The target was prophage pi2 protein 40, or possibly one domain of it. Its site consisted of helical surfaces and adjoining loops, where hydrophobic side chains lay among glutamates and lysines.

Target sequence: MLKKVINVGGKEVAFRSSATVPRLYRAKFKRDIFKDLAKLESSYKGSKEEGEEFAIDDLEIFENVAYIMAYHADNTIPDNIDDWLDQFEMFSIYEVLPEILALWGTNLITDIDSKKNLKKVAGR

Starting nanobody: QVQLVESGGGLVQPGGSLRLSCAASGFSIVYYAMGWYRQAPGKQRELVARFTLFFSPDYADSVKGRFTISGDNAKNTVYLQMNSLKPEDTAVYYCNANKINFGLRRPSENYWGQGTQVTVSS

Computed backbone of the complex, before any changes:
């Protein structure tokens, strides 16, 4: 379970990632979060022109992921995602997309601690 | 004052291993697509490995299964573990950072390190 407060356009917003998120996402959006995130990743990897930065073709997927993680952290936010998004300055939620996606658990792919453990096991 | 500092290059025998490091300062790597590129004498610079802290890495076909890109957000550092090195891996290796832009109208931010030499010979 991971929690983080992120500054979104001057507003402090809590986000929470846990094993419950896929169920909450399906209940709210009738979609599979893993398939949606795979689609988001595919769009990112398809964007490769120099001078044009990474672009997301389906920002709705990101908005849905951000909302469900915010709702998981604080169930007093608006029940309507459009009402929630309207609280933010235009584009400010998209500026923090990398932090939200990293909270979803991809930061478990650091290799430093596992290499320390392998050294210890080598029988010295 | 944005900076990418590569280290870990050197001379190694075929079949050996090296680990390259790229320490970033002046920005947080979570907001960037981080990558390693290489350039051998007389050749064009080519992508070796690239990733974000939230999506899976991409590798050049020539290094798949031998090289691993990874990152440590707390240290603001990216790594390239290079195993089973071959003479054709001999090159200058460059760290690269590209700002992730999700359709926002923002200035392009693209940074390069000065490179570190990797030489694989018997």
């Amino acid at each position: 379970m991971l929690k983080k407060v992120i500054n979104v356009g001057g507003k402090e917003v809590a986000f929470r990632s846990s094993a419950t998120v896929p169920r909450l996402y399906r209940a709210k959006f009738k979609r599979d979060i893993f398939k949606d995130l795979a689609k988001l990743e595919s769009s990112y990897k398809g964007s490769k022109e120099e001078g044009e930065e990474f672009a997301i073709d389906d920002l709705e997927i990101f908005e849905n992921v951000a909302y469900i993680m915010a709702y998981h952290a604080d169930n007093t936010i608006p029940d309507n995602i459009d009402d929630w998004l309207d609280q933010f300055e235009m584009f400010s939620i998209y500026e923090v997309l990398p932090e939200i996606l990293a909270l979803w658990g991809t930061n478990l792919i650091t290799d430093i601690d596992s290499k320390k453990n392998l050294k210890k096991v080598a029988g010295r | 004052q944005v900076q990418l500092v590569e280290s870990g290059g050197g001379l190694v025998q075929p079949g050996g291993s090296l680990r390259l490091s790229c320490a970033a300062s002046g920005f947080s790597i979570v907001y960037y697509a981080m990558g390693w590129y290489r350039q051998a004498p007389g050749k064009q610079r080519e992508l070796v490995a690239r990733f974000t802290l939230f999506f899976s890495p991409d590798y050049a076909d020539s290094v798949k299964g031998r090289f691993t890109i990874s990152g440590d957000n707390a240290k603001n550092t990216v790594y390239l573990q290079m195993n089973s090195l071959k003479p054709e891996d001999t090159a200058v290796y460059y760290c690269n950072a590209n700002k992730i832009n999700f359709g926002l109208r923002r200035p392009s931010e693209n940074y390069w390190g000065q490179g570190t030499q990797v030489t694989v010979s018997s």

All structures and changes in binding came from computational prediction, and none was measured experimentally. Numbering is sequential along each chain, rather than by an antibody scheme. Each round introduced substitutions into the template, the best nanobody up to that point.

## Round 1: CDR2 and CDR3

D58->Y + N101->S + S108->A lowered computed binding and was not kept. Tyrosine lay against target K48 but gave up the aspartate's salt bridge to target K45, while position 101 lost its backbone hydrogen bond to target F54. A108 reached target E53 in the shifted pose, but the new contacts apparently did not compensate.

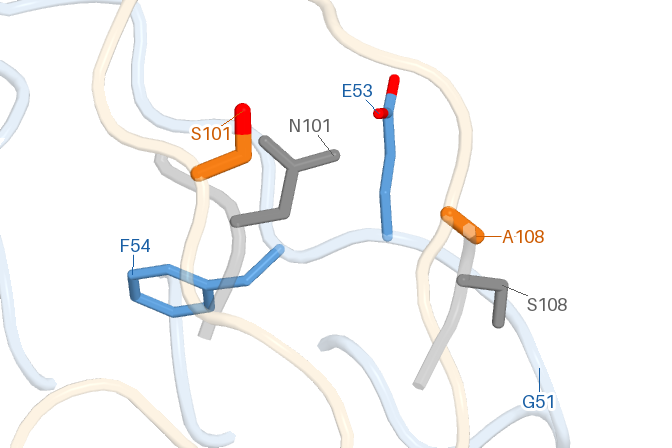
N101->S and S108->A near target G51, E53 and F54, with old side chains in gray, new ones in orange and target residues in blue. Dashes in these pictures mark polar contacts in a single prediction; the text counts only contacts that most of the models share.

## Round 2: CDR2 and CDR3

With F55->W + K99->T + R106->Y, the modelled interface deteriorated sharply, and the template stood. Binder F55 had rested against target L40, E41, Y44 and F54, and binder R106 had paired with target E95. The variant could not be placed reliably, leaving the cause unresolved.

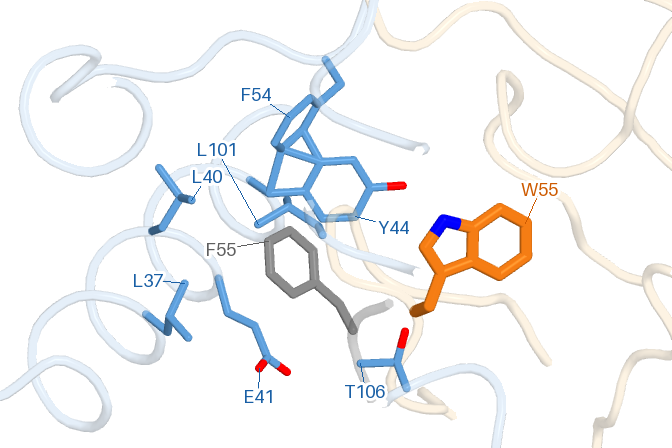
F55->W, laid onto the earlier design's pose, among target L37, L40, E41, Y44 and F54.

## Round 3: CDR1 and CDR2

S28->K + T52->F was predicted to stabilize the complex and gave a new template. Lysine formed a salt bridge with target E99, where serine had made no steady contact. Phenylalanine met target Y44, as threonine had, but offered a broader nonpolar face. The pose shifted, bringing binder L53 against target P98 and L101. Either substitution could have contributed.

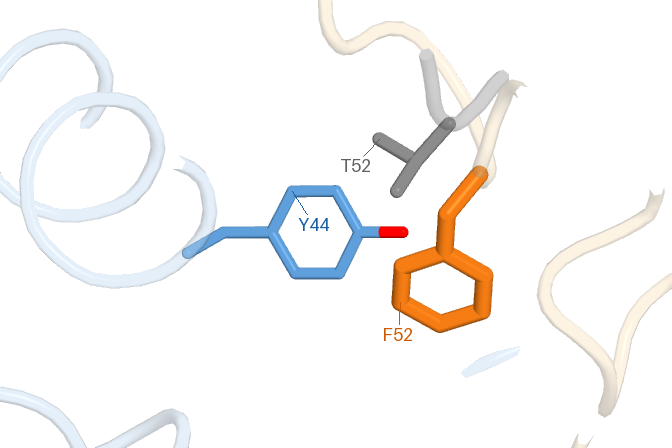
T52->F beside target Y44.

## Round 4: CDR2 and CDR3

Computed binding fell steeply with S56->W + F102->Y, which was discarded. Binder S56 had hydrogen-bonded to target E41 and K45, and binder F102 had occupied a hydrophobic patch of target F54, F62, L97 and P98. A bulky indole at the polar site or a hydroxyl in the patch might have been disruptive, but no dependable pose emerged.

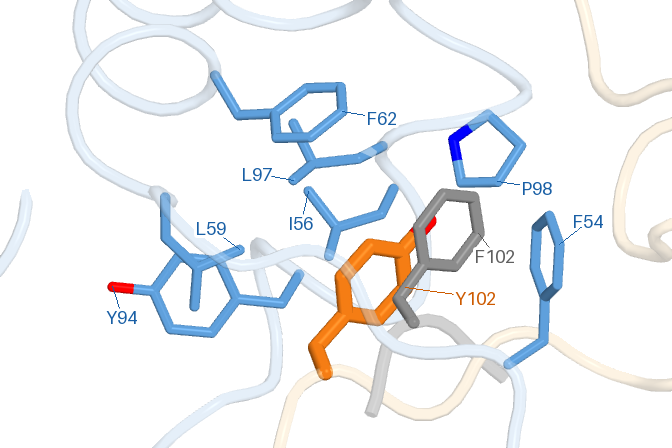
F102->Y among target F54, F62, L97 and P98.

## Round 5: CDR1 and CDR2

The modelled interface deteriorated with Y31->G + L53->G, so the template was unchanged. Binder Y31 had covered target P98 and hydrogen-bonded to E99, while binder L53 had contacted target P98 and L101. Glycines left this helix face largely uncovered and may also have loosened the loops.

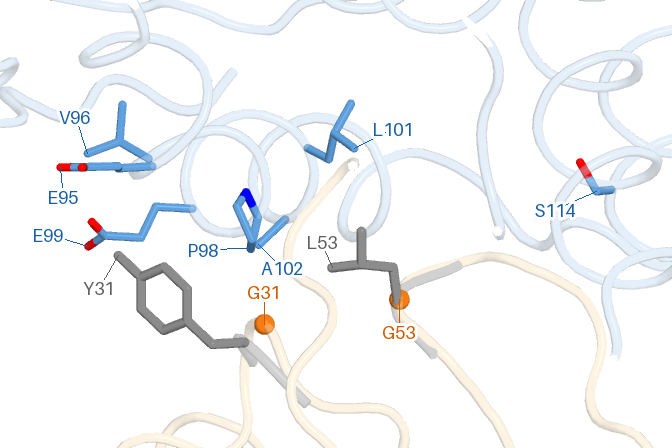
Y31->G and L53->G opposite target P98, E99 and L101.

## Round 6: CDR1 and CDR3

K28->T + N98->A + L104->R was predicted to destabilize the complex and was set aside. Threonine lost the salt bridge to target E99, and arginine abandoned leucine's contacts with target F91 and Y94, only grazing G51. These losses probably mattered more than that of binder N98, which had merely brushed target E50.

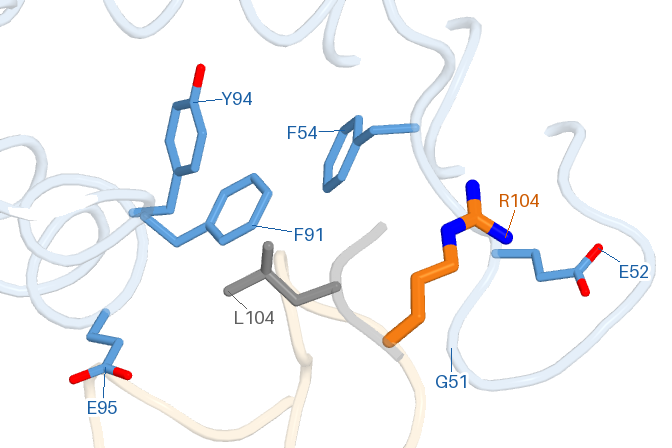
L104->R near target G51, F91 and Y94.

## Round 7: CDR3

Computed binding went up with N98->D + F102->I + R106->G, and this variant became the template. Aspartate formed a salt bridge with target K48. Isoleucine retained phenylalanine's hydrophobic partners, suggesting that the patch did not require an aromatic ring. Glycine surrendered the salt bridge to target E95, but in the shifted pose binder L104 reached that residue and binder I100 reached target Y44.

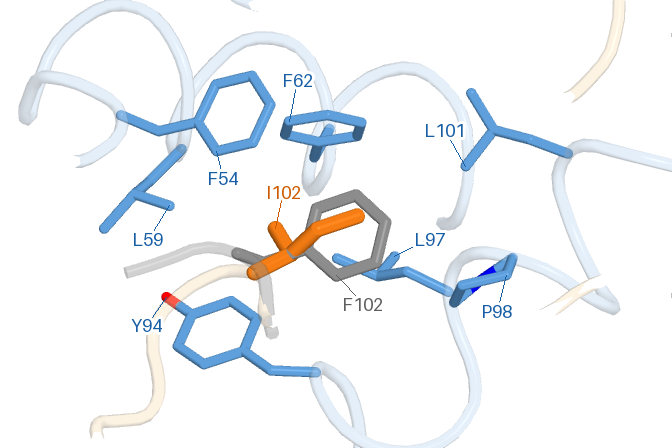
F102->I among target F54, F62, L97 and P98.

## Round 8: CDR2

S56->N + D58->N reduced computed binding and was dropped. Asparagine at 56 retained most of serine's hydrogen bonding, but its side chain no longer bonded to target K45. Neutralizing position 58 removed the salt bridge to the same lysine. Binder D98 also lost target K48, so weaker charge pairing was a plausible cause.

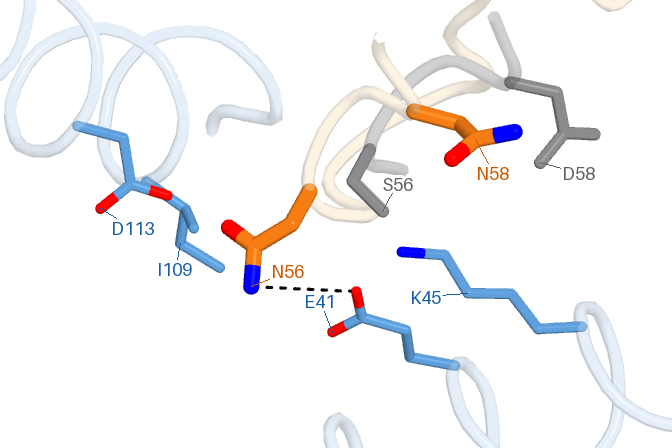
S56->N and D58->N near target E41 and K45.

## Round 9: CDR3

The modelled interface improved with D98->R + N101->Y, and both substitutions were carried forward. Arginine exchanged the salt bridge to target K48 for one to E53 and also lay against E50, a reasonable fit for a long cation at an acidic loop. Tyrosine, like asparagine, scarcely met target F54, although binder F52 and F55 both gained contact with that ring as the pose moved.

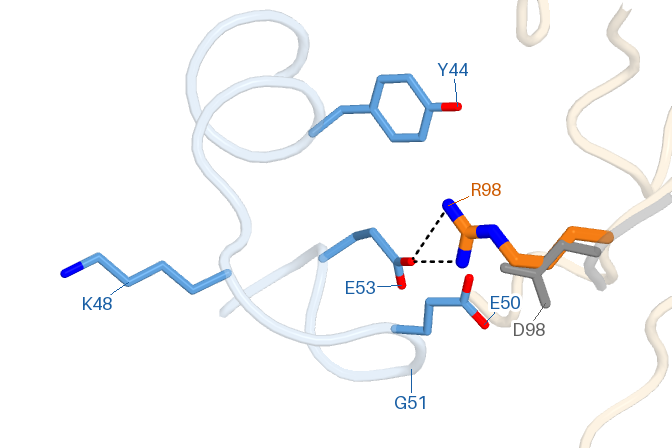
D98->R near target K48, E50 and E53.

## Round 10: CDR2 and CDR3

R50->Y + D58->N + I100->L was predicted to destabilize the complex markedly and was not retained. Binder Y50 and L100 both settled against target Y44, which their predecessors had only skimmed. However, position 58 again lost its salt bridge to target K45, and binder F52 left target F54. The added packing seemed a poor exchange.

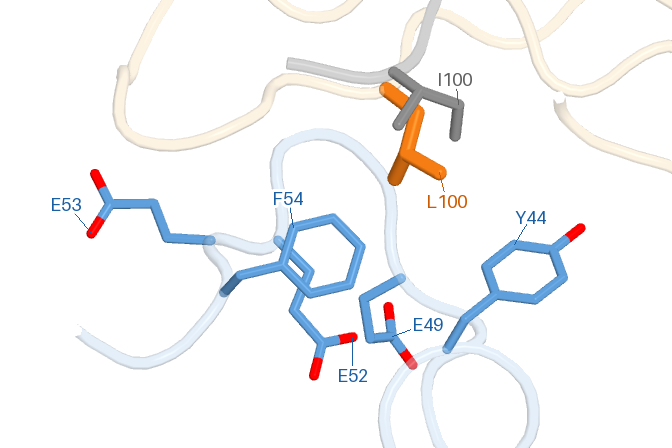
I100->L near target Y44, E53 and F54.

## Round 11: CDR1 and CDR2

Y31->Q + F52->P caused a large fall in computed binding, leaving the template in place. Glutamine still touched target P98 but hydrogen-bonded to the backbone of E95 instead of to E99. Proline kept target Y44 and lost F54. It may also have distorted CDR2, since binder F54 moved off target L37 and W104.

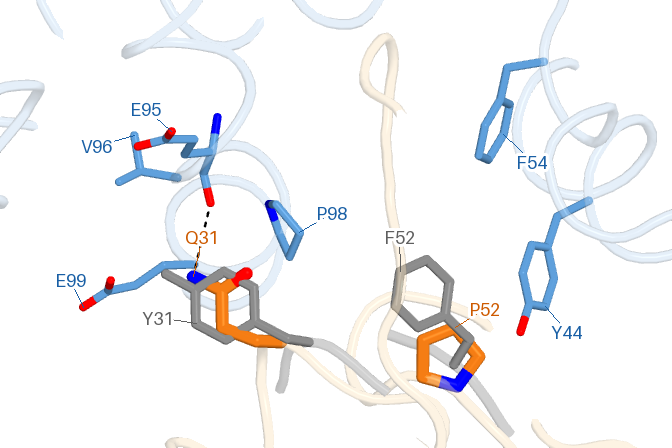
Y31->Q and F52->P with target Y44, F54, E95, P98 and E99.

## Round 12: CDR2 and CDR3

With S56->R + I102->M + L104->H, computed binding went down and the template was retained. Arginine formed a salt bridge with target E41, methionine added target L101 to isoleucine's partners, and histidine preserved leucine's contacts. Apart from binder F52 losing target F54, the contacts offered little explanation.

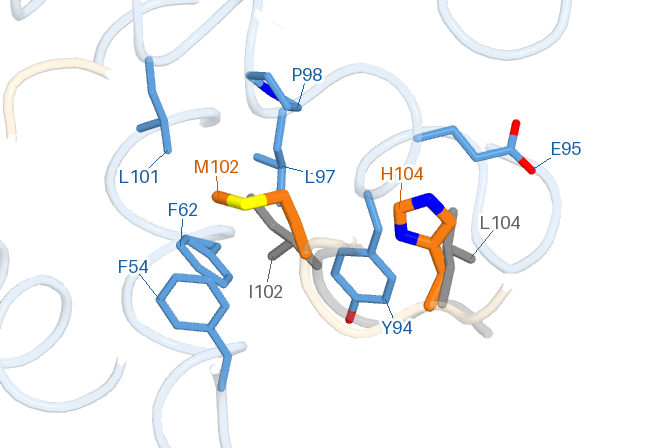
I102->M and L104->H near target F54, F62, Y94, E95 and L101.

## Round 13: CDR1 and CDR3

The modelled interface deteriorated substantially with Y31->I + R98->T, which was rejected. Isoleucine stayed against target P98 but lost E99, having no hydroxyl to offer it. Threonine, short and neutral, engaged neither target E50 nor E53. Losing polar anchors in both loops probably accounted for the decline.

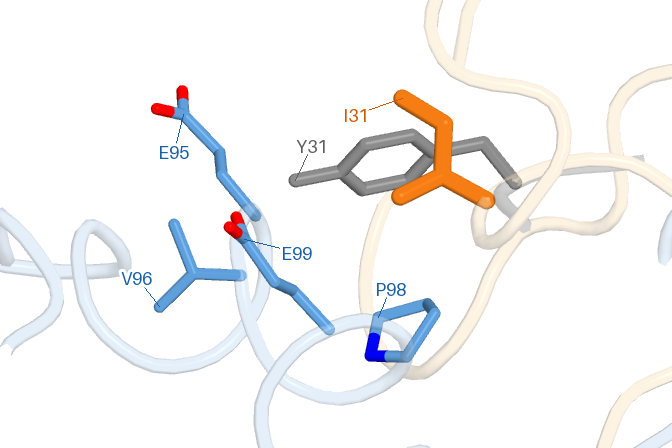
Y31->I beside target P98 and E99.

## Round 14: CDR2 and CDR3

P57->I + I102->W lowered computed binding greatly and went no further. Position 57 lost only a glancing contact with target K45. Tryptophan reached target I56, L59 and L101 but left F54 and F62, while binder L104 lost target Y94 and E95. The indole may have been too large to fit without displacing CDR3.

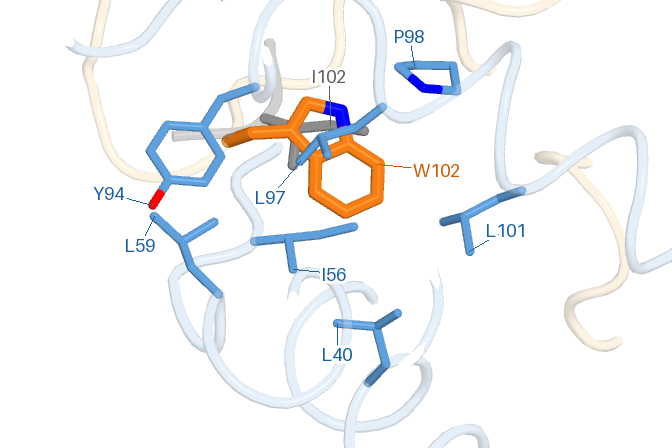
I102->W among target I56, L59, L97, P98 and L101.

## Round 15: CDR1 and CDR3

Predicted stability declined with V30->I + Y31->S + L104->G, and the template stayed. Binder I30 gained target A102, but neither it nor S31 engaged target E99 as their predecessors had. Glycine removed the packing against target F91, Y94 and E95. Both smaller residues thus gave up contacts that had probably supported the complex.

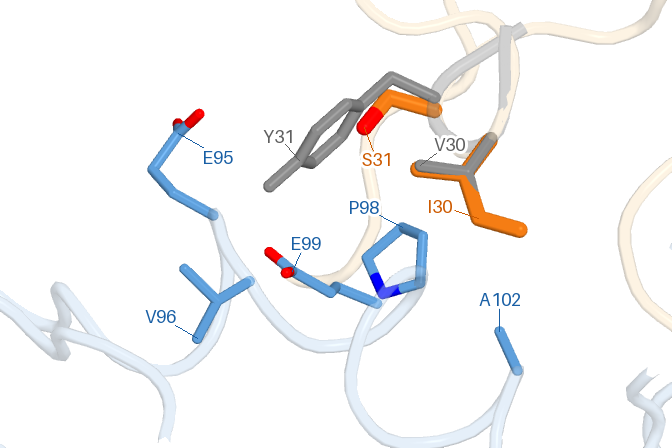
V30->I and Y31->S near target P98, E99 and A102.

## Round 16: CDR2

F55->G + S56->Q + P57->W was predicted to destabilize the complex severely and was not adopted. Glycine vacated the surface formed by target L40, E41, Y44 and F54, and glutamine lost serine's hydrogen bonds to target E41 and K45. Tryptophan, like proline, hardly engaged that lysine. CDR2 had lost much of its hold on this helix, the likely cause.

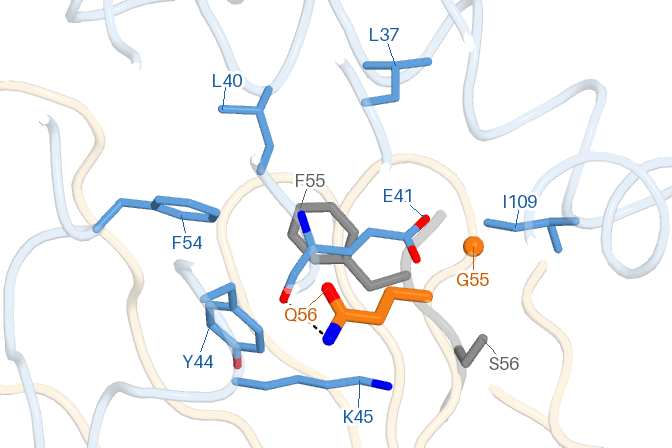
F55->G and S56->Q opposite target L40, E41, Y44 and K45.

## Round 17: CDR2 and CDR3

Computed binding dropped sharply with S56->N + I100->V, so neither was kept. Asparagine preserved serine's hydrogen bonds, and valine made firmer contact with target F54 than isoleucine had, also reaching I56. The explanation may have been indirect: as the pose shifted, binder F52 and F55 lost target F54, and binder R98 lost its packing against target E50.

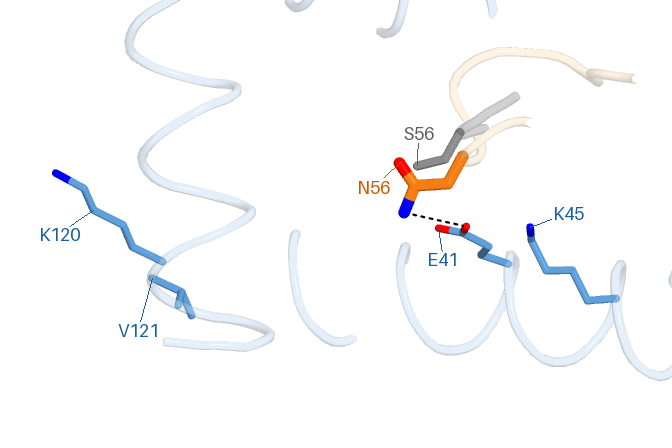
S56->N near target E41 and K45.

## Round 18: CDR2

L53->F + F55->W made the modelled interface deteriorate, and the template held. Binder F53 added target L101 to leucine's contacts with P98 and A102, while W55 kept all of phenylalanine's partners. Binder F54 lost target L101, perhaps through crowding by the larger rings, though the contacts did not settle this.

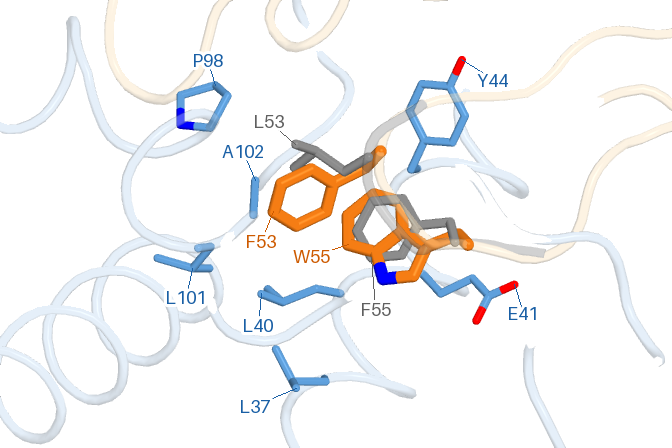
L53->F and F55->W with target L40, E41, Y44, P98, L101 and A102.

## The resulting design

The best design was the template from round 9, carrying S28->K + T52->F + N98->R + N101->Y + F102->I + R106->G relative to the start. Its computed binding was far higher than that of the starting nanobody, and its interface was predicted with confidence.

Final nanobody: QVQLVESGGGLVQPGGSLRLSCAASGFKIVYYAMGWYRQAPGKQRELVARFFLFFSPDYADSVKGRFTISGDNAKNTVYLQMNSLKPEDTAVYYCNARKIYIGLRGPSENYWGQGTQVTVSS

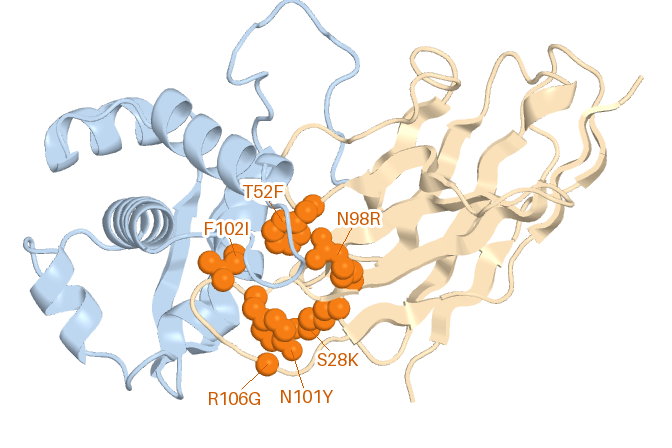
The whole final complex, with the target in pale blue, the binder in pale orange and side chains differing from the start as orange spheres.

Because substitutions were always combined, individual preferences remained inferences. The predictions favored a hydrophobic core in CDR2: binder F52 and F55 against target Y44 and F54, binder L53 against target P98 and A102, and binder F54 against target L37, L101, W104 and G105. In CDR3 they favored medium-sized aliphatic side chains, with I102 in the patch around target F62 and L97, and L104 against target F91 and Y94.

Around this core, they favored matched polar groups. Binder K28 and Y31 engaged target E99, with the tyrosine ring also covering P98. A small serine at 56 hydrogen-bonded to target E41 and K45, an aspartate at 58 paired with that lysine, and an arginine at 98 met target E50 and E53.

Predicted binding fell in every variant that replaced binder Y31, S56, D58 or L104, stripped a packing side chain down to glycine, or introduced tryptophan at 55 or 102. The predictions therefore favored avoiding those changes and preserving the fit of the core over adding bulk.